# Mutational analysis of a minibinder against a bacterial methyltransferase

The target was 6-O-methylguanine DNA-protein cysteine methyltransferase from Gammaproteobacteria.

Target sequence: MTNLTDDKDDRIRQVIAMIPEGRVSTYGNVARMAGLPGYARYVGHLLKHQDACSTLPWHRVISSTGKISLPVDSVSHSLQQQKLEAEGIVFRNGKIDLALYGWLTHNR

Starting binder sequence: VSAKERKAWFRLLGSLDGYFAPFYRFLSQLENATKKEKKSNLEVFGIILEILEEEAEAAAEYDPEAAKRALQKLEKFKKTLEEKRRKLEAQ

Here is the predicted structure of the unmutated complex.
């Protein structure tokens, strides 16, 4: 159990590190690619506790509806949107088109 | 070609384009990784390859030529992954 927690975190970080610039994935698909289907909330937990000095592209993980999950008026929401826009991602009505920008976000 | 077929095809192509560069970069970085790190990385790559194979097979209904090319590329990566797994188990 204790080793399982470290392994889960390492797998999730590896998947996030692989998301290409200009692409996004979802919490559920990150969990699936890490071998942890159904662990979308756990992925969100890791993102909530990420170190500000982290070099992992946490900003490339969004909801399955194509929205940033952070509160719309928060500084963190604005920062994540700015990072994604700097990579060439276009928001339409607060949403990212996953068919266009999704990386391994296909239904299974 | 229907909108459903086009959408499946775009998702497959986008996934392949974004997969290959990170795959080779991570394989290069594994040279200095611990045995535990190598095993974990290889497992994640294996899962991602399985997902991509499923996507390519699903896309074959709509664009069999693109699916065939994707599966051929994926087979090369799959063989590389199996070789790395075999070497790790021999240590």
């Amino acid at each position: 159990m204790t080793n399982l927690t470290d392994d889960k975190d390492d797998r999730i970080r590896q998947v996030i590190a692989m998301i290409p610039e200009g692409r996004v994935s979802t919490y559920g698909n990150v969990a699936r690619m890490a071998g942890l289907p159904g662990y979308a909330r756990y992925v969100g937990h890791l993102l909530k506790h990420q170190d500000a000095c982290s070099t992992l592209p946490w900003h490339r993980v969004i909801s399955s509806t194509g929205k940033i999950s952070l509160p719309v008026d928060s500084v963190s929401h604005s920062l994540q949107q700015q990072k994604l826009e700097a990579e060439g991602i276009v928001f339409r009505n607060g949403k990212i088109d996953l068919a266009l920008y999704g990386w391994l976000t296909h239904n299974r | 070609v229907s909108a459903k077929e086009r959408k499946a095809w775009f998702r497959l192509l986008g996934s392949l384009d974004g997969y290959f560069a990170p795959f080779y970069r991570f394989l290069s970085q594994l040279e200095n990784a611990t045995k535990k790190e190598k095993k974990s990385n290889l497992e994640v790559f294996g899962i991602i390859l399985e997902i991509l194979e499923e996507e390519a097979e699903a896309a074959a209904e709509y664009d069999p030529e693109a699916a065939k090319r994707a599966l051929q590329k994926l087979e090369k990566f799959k063989k590389t992954l199996e070789e790395k797994r075999r070497k790790l188990e021999a240590q």

Every structure and every statement about binding here came from computation, and none from experimental measurement.

## Phe10Leu+Pro22Ala+Phe26Leu

The mutant Phe10Leu+Pro22Ala+Phe26Leu scored about level with the starting design, which remained the running best. On binder helix 1, Leu26 lost the phenylalanine's contacts with target Ala17 and Met18. Meanwhile, Ala22 settled against Met18, which the proline had only grazed, and binder Leu10 brushed target Arg23. These gains and losses may have cancelled.

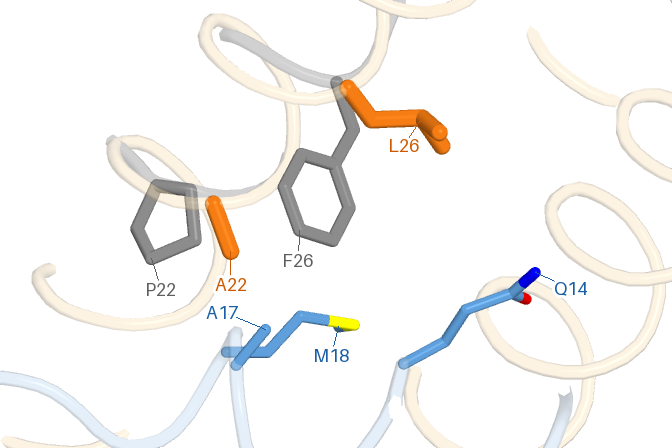
Phe26Leu and Pro22Ala beside target Gln14, Ala17 and Met18, with old side chains gray, new ones orange and target residues blue. These views use one predicted model apiece and draw its polar contacts as dashes; some don't hold up in repeat predictions, and the text doesn't count them.

## Gly18Trp+Pro22Met+Glu55Tyr

Predicted affinity decreased with Gly18Trp+Pro22Met+Glu55Tyr. Binder Gly18 and Pro22 had lightly touched target Pro20 and Met18, respectively, and binder Glu55 had rested against target His106. The mutant could not be placed reliably, so crowding by the larger side chains was only a possible explanation.

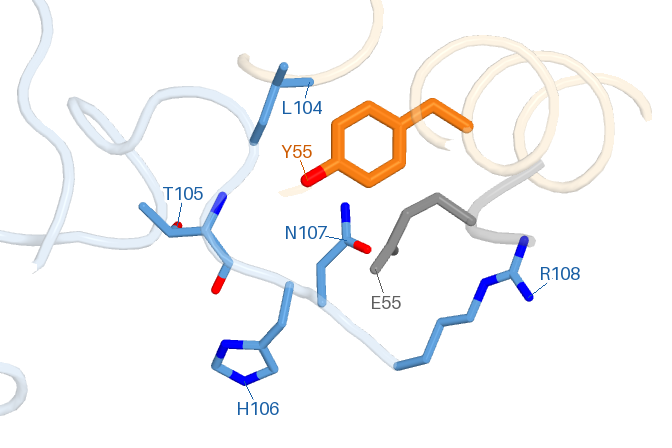
Glu55Tyr with target Leu104, Thr105, His106, Asn107 and Arg108.

## Lys7Ile+Phe26Val+Glu43Asp

Lys7Ile+Phe26Val+Glu43Asp left predicted affinity essentially unchanged and was not kept. Binder Asp43, though shorter than glutamate, preserved the salt bridge to target Arg11. The binder shifted, with position 7 leaving target Ala99, position 26 leaving target Ala17 and Met18, and Ile48 leaving target Met33. The contacts did not explain why these losses were tolerated.

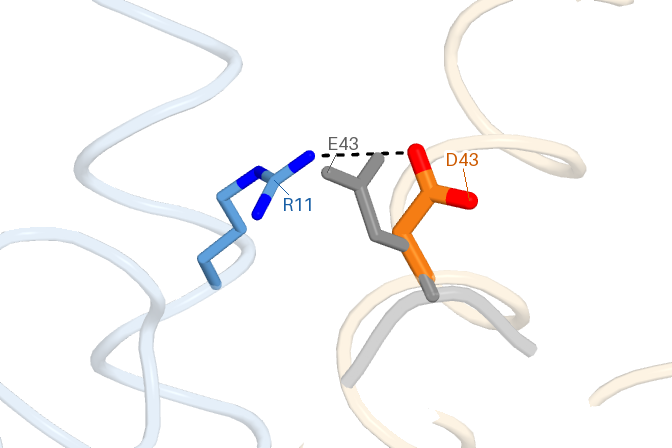
Glu43Asp beside target Arg11.

## Gly18Val+Glu54Lys+Ala58Glu

Gly18Val+Glu54Lys+Ala58Glu came out roughly even in the prediction and was set aside. Reversing the charge at binder position 54 removed a salt bridge to target Arg108, and neither Val18 nor Glu58 engaged the target steadily. Binder Glu43 and Ile48 also lost target Arg11 and Met18, respectively. New packing by binder Trp9 and Leu12 around target His106 may have compensated.

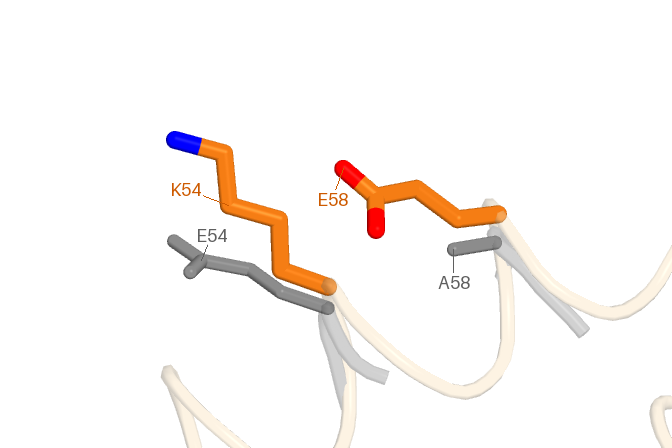
Glu54Lys and Ala58Glu, with the old binder superposed on the new pose and no target residue near enough to draw.

## Ser40Ile

Ser40Ile scored above the starting design and became the running best. On binder helix 2, the serine had only skimmed target Asp7, Arg11 and Gln14, whereas isoleucine packed against target Asp10 and Arg11. Charged residues have methylene groups that a nonpolar neighbour can cover, and this packing probably outweighed the loss of a backbone hydrogen bond between binder Asn41 and target Gln14.

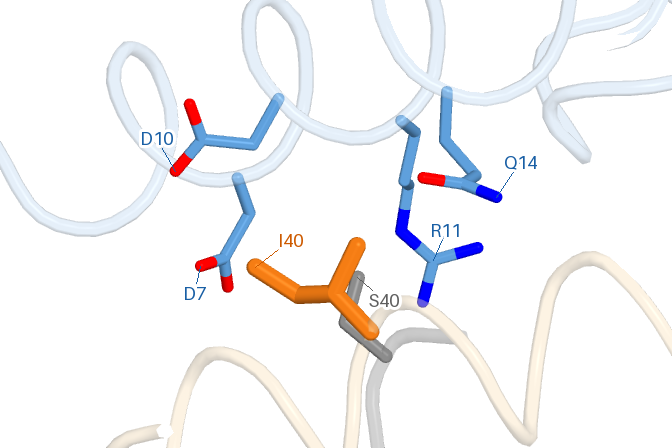
Ser40Ile among target Asp7, Asp10, Arg11 and Gln14.

## Trp9Tyr

Made on the Ile40 background, Trp9Tyr had no clear effect on predicted affinity and was not retained. Binder Tyr9 lay against target His106, where the tryptophan had lacked a stable partner, so an added contact was not in itself an advantage.

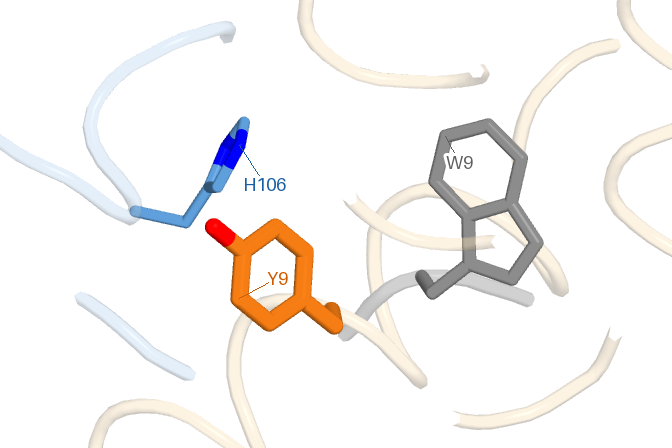
Trp9Tyr beside target His106.

## Lys4Arg+Leu12Ile+Ile40Tyr

Lys4Arg+Leu12Ile+Ile40Tyr fell far behind the running best in the prediction. Binder Lys4 had formed a salt bridge with target Asp97, Leu12 had met target His106, and Ile40 had covered target Asp10 and Arg11. No dependable pose emerged for the mutant. Tyrosine may have been too bulky at position 40, but its effect was not isolated.

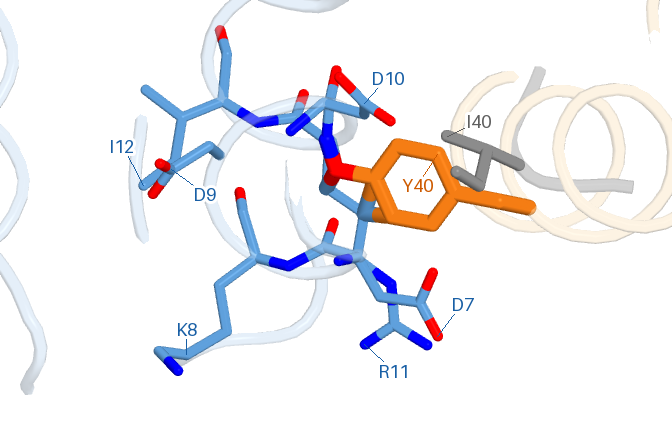
Ile40Tyr with the target stretch from Asp7 to Ile12.

## Arg11Phe

The binder mutation Arg11Phe scored on a par with the running best, which stayed in place. It removed a positive charge from the vicinity of target Arg23, but the phenylalanine found no lasting contact. Any relief of repulsion was apparently small or offset.

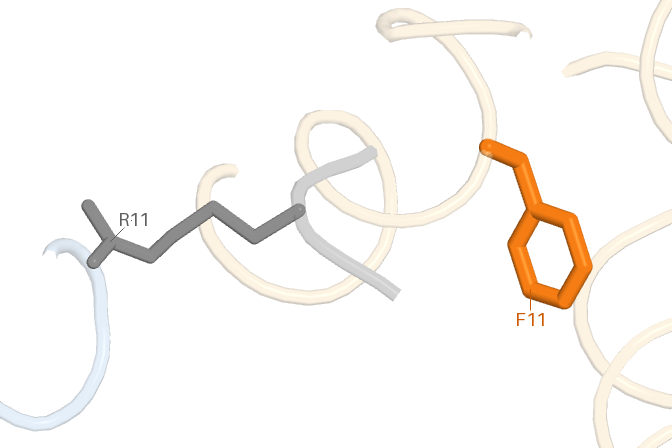
Binder Arg11Phe, with the old binder overlaid on the new pose and no target residue within drawing range.

## Glu5Asp+Ala8Tyr+Glu55Gln

With Glu5Asp+Ala8Tyr+Glu55Gln, predicted affinity increased greatly, and this mutant became the running best. Binder Ala8 had scarcely reached target Ala99. Tyr8 packed against target Ala99 and His106 and hydrogen-bonded to the backbone of Thr105 and His106. Binder Asp5 added a hydrogen bond to target His106, while Gln55 exchanged a faint touch on that histidine for packing against target Leu104.

Binder Lys7, Trp9 and Arg11 also gained contacts with target Leu100, His106 and Arg23, respectively. Loops often leave backbone groups free to hydrogen-bond, so tyrosine, with a ring for packing and a polar tip, plausibly suited this site. The gain nevertheless belonged to the three mutations together.

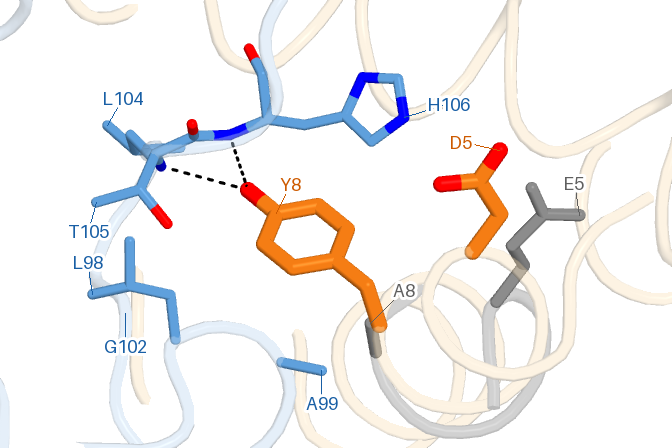
Ala8Tyr and Glu5Asp near target Ala99, Leu104, Thr105 and His106.

## Lys4Ser+Leu52Ala+Gln72Lys

Lys4Ser+Leu52Ala+Gln72Lys scored below the new running best. Binder position 4 stayed marginal and position 72 remained off the interface, but Ala52 hardly reached target Leu104, against which the leucine had packed. Binder Asp5 lost its hydrogen bond to target His106, and binder Arg11 and Tyr19 lost interactions with target Arg23. The missing nonpolar contact was a likely contributor.

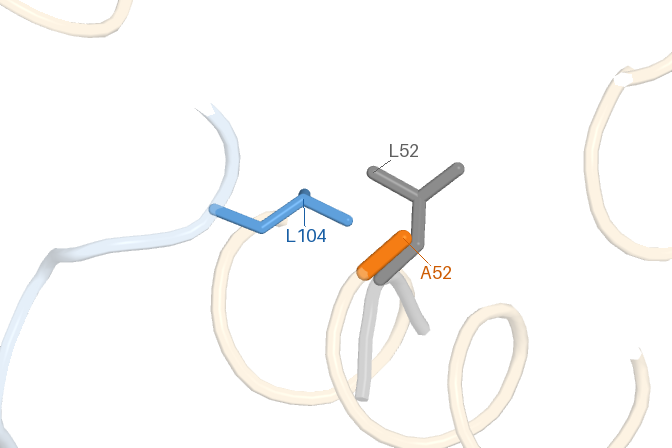
Leu52Ala beside target Leu104.

## Ile48Tyr

Predicted affinity decreased with Ile48Tyr. Binder Tyr48 kept the isoleucine's contacts with target Met18, Met33 and Trp103 and added Leu104. However, binder Trp9, Phe23 and Phe26 lost their packing against target His106, Met18 and Ala17, respectively. The larger, more polar residue may have fitted this hydrophobic patch only by disturbing helix 1.

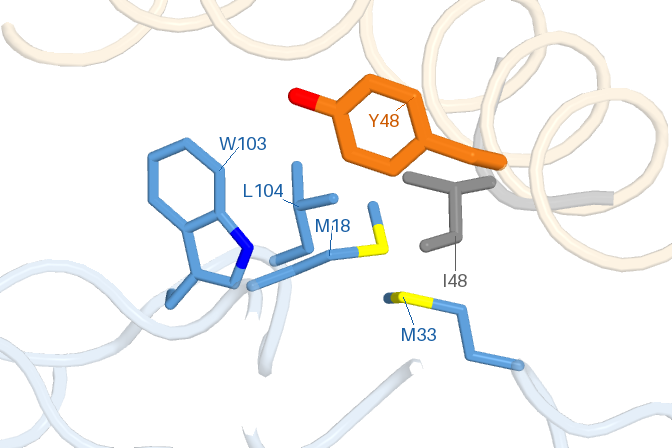
Ile48Tyr among target Met18, Met33, Trp103 and Leu104.

## Arg25Trp+Phe26Ile+Phe45Leu

Arg25Trp+Phe26Ile+Phe45Leu came out far behind in the prediction. Binder Ile26 and Leu45 still met target Met18, but Ile26 missed target Ala17, and Trp25 found no steady partner. Binder Pro22, Ile48 and Gln55 also parted from target Met18, Trp103 and Leu104, respectively. Earlier mutants had tolerated replacing Phe26, so removing both aromatic rings, or introducing Trp25, may have mattered more.

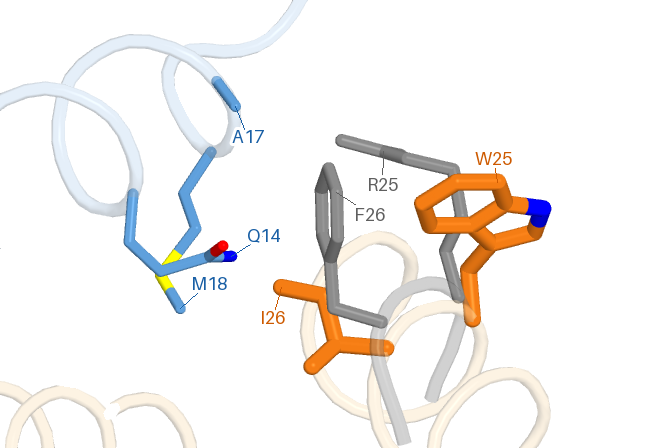
Phe26Ile and Arg25Trp near target Gln14, Ala17 and Met18.

## Ile48Met

The mutant Ile48Met scored below the running best. Like tyrosine, binder Met48 reached target Leu104 while keeping Met18, Met33 and Trp103. Binder Pro22 moved from target Met18 to Trp103, and binder Asn41 lost its hydrogen bond to target Gln14. Because a flexible nonpolar chain and a rigid ring both fell short, isoleucine's compact, branched shape seemed more valuable than extra reach.

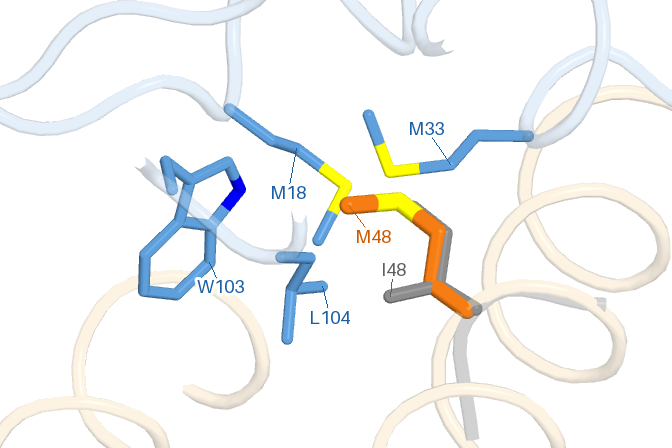
Ile48Met among target Met18, Met33, Trp103 and Leu104.

## Pro22Tyr+Ile40Thr+Leu52Ile

A large decrease in predicted affinity followed Pro22Tyr+Ile40Thr+Leu52Ile. Binder Tyr22 lay against target Pro20 instead of Met18. The smaller, more polar Thr40 kept target Asp10 and Arg11 but lost Asp7, which Ile40 reached in the running best. Binder Ile52 still met target Leu104, yet Gln55 no longer did, and binder Ile48 left target Trp103. This suggested a broad loosening, with no single mutation identifiable as the cause.

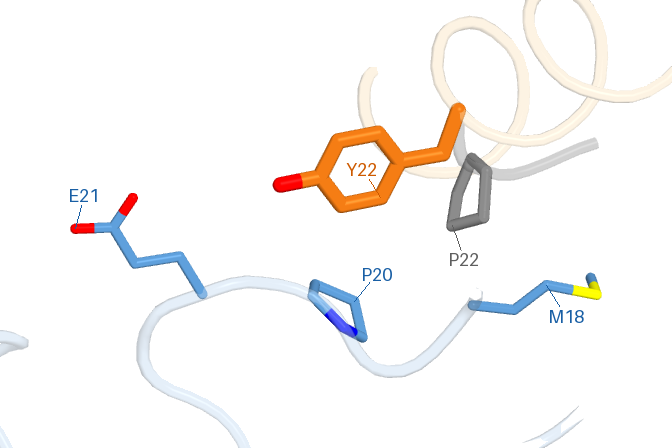
Pro22Tyr beside target Met18, Pro20 and Glu21.

## Ser15Asp

Ser15Asp roughly tied with the running best in the prediction and was not carried forward. Binder Asp15 turned a glancing contact with target Arg23 into a salt bridge, and binder Gln55 gained a hydrogen bond to the backbone of target His106. The cost of stripping water from the charged groups may have cancelled their attraction.

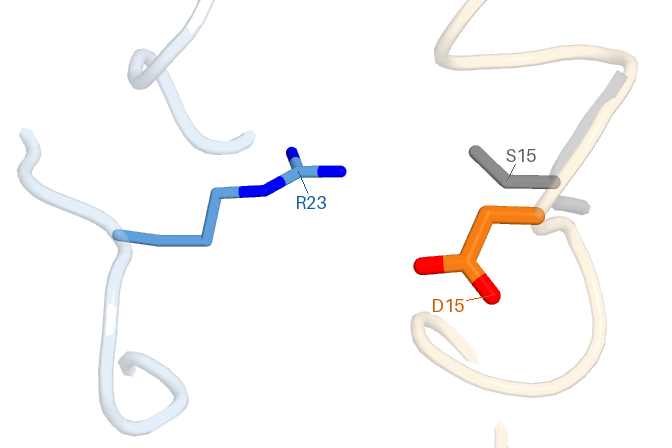
Ser15Asp beside target Arg23.

## Tyr8Ile+Arg11Val+Pro22Val

Tyr8Ile+Arg11Val+Pro22Val scored far below the running best. Binder Ile8 still packed against target Ala99 and His106 but, lacking a hydroxyl, lost the hydrogen bonds to the loop backbone. Binder Val11 gave up the arginine's packing against target Arg23 and Leu100 and its hydrogen bond to the Leu100 backbone. Binder Val22 kept target Met18. Loss of the backbone bonds was a plausible cause, although the salt bridge from binder Lys36 to target Asp7 and other contacts also disappeared.

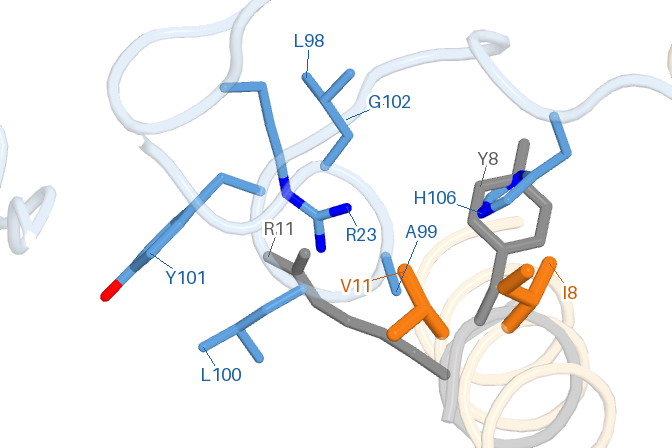
Binder Tyr8Ile and Arg11Val near target Arg23, Ala99, Leu100 and His106.

## Leu52Ala

On its own, Leu52Ala came out behind in the prediction. The alanine again only grazed target Leu104, and binder Arg11 and Tyr19 again lost interactions with target Arg23. This truncation was therefore enough to lower predicted affinity without Lys4Ser or Gln72Lys, probably because a methyl group could not fill the space left by leucine.

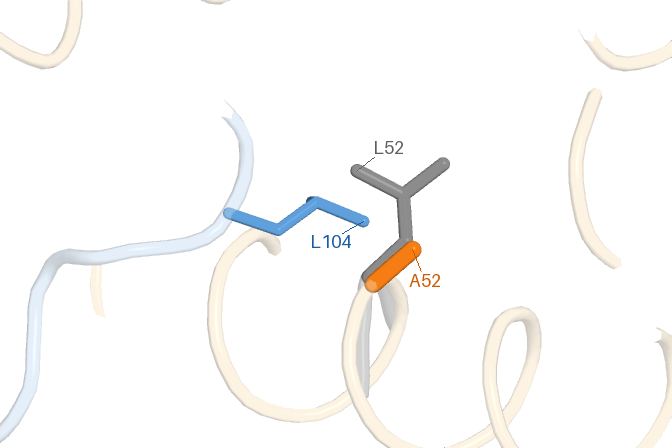
The single mutation Leu52Ala beside target Leu104.

## Val44Asn+Ile47Gly+Ile48Trp

Predicted affinity decreased steeply with Val44Asn+Ile47Gly+Ile48Trp. Binder Val44 had rested against target Arg11 and Gln14, Ile47 against target Met33, and Ile48 against target Met18, Met33 and Trp103. The mutant's placement was too uncertain to assign new contacts. Introducing polarity, a helix-weakening glycine and a bulky ring together probably disrupted this face of helix 2.

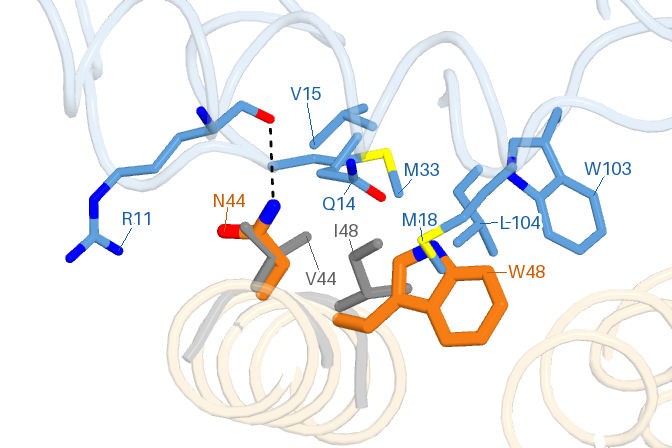
Ile48Trp and Val44Asn near target Arg11, Gln14, Met18, Met33 and Trp103.

## The final design and the target's preferences

The best design overall was Glu5Asp+Ala8Tyr+Ser40Ile+Glu55Gln, which scored far above the starting design and had a confidently predicted interface.

Final binder sequence: VSAKDRKYWFRLLGSLDGYFAPFYRFLSQLENATKKEKKINLEVFGIILEILEEQAEAAAEYDPEAAKRALQKLEKFKKTLEEKRRKLEAQ

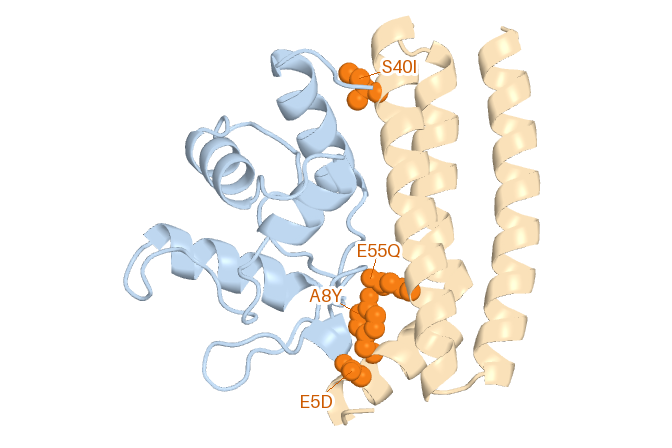
The final complex, with the target pale blue, the binder pale orange and side chains that differ from the start as orange spheres.

The predictions favored a nonpolar face on binder helix 2. Single mutations supported Ile40 against target Asp10 and Arg11, the compact Ile48 against target Met18, Met33 and Trp103, and Leu52 against target Leu104. Binder Val44, Ile47 and Ile51 completed this face, while Pro22, Phe23, Phe26 and Phe45 surrounded target Met18, though none of these was tested alone.

Along the target loop ending at His106, the predictions favored binder Asp5, Tyr8 and Gln55 as a set, combining aromatic packing with hydrogen bonds, while binder Arg11 reached the backbone of target Leu100. Individual charge pairs seemed less decisive, since neither adding a salt bridge to target Arg23 nor removing a like charge near it brought a clear gain. The changes to avoid, according to the predictions, were a longer or bulkier residue at binder position 48, truncation at position 52, and combinations that stripped the aromatic packing around target Met18 or the hydrogen bonds to the target backbone.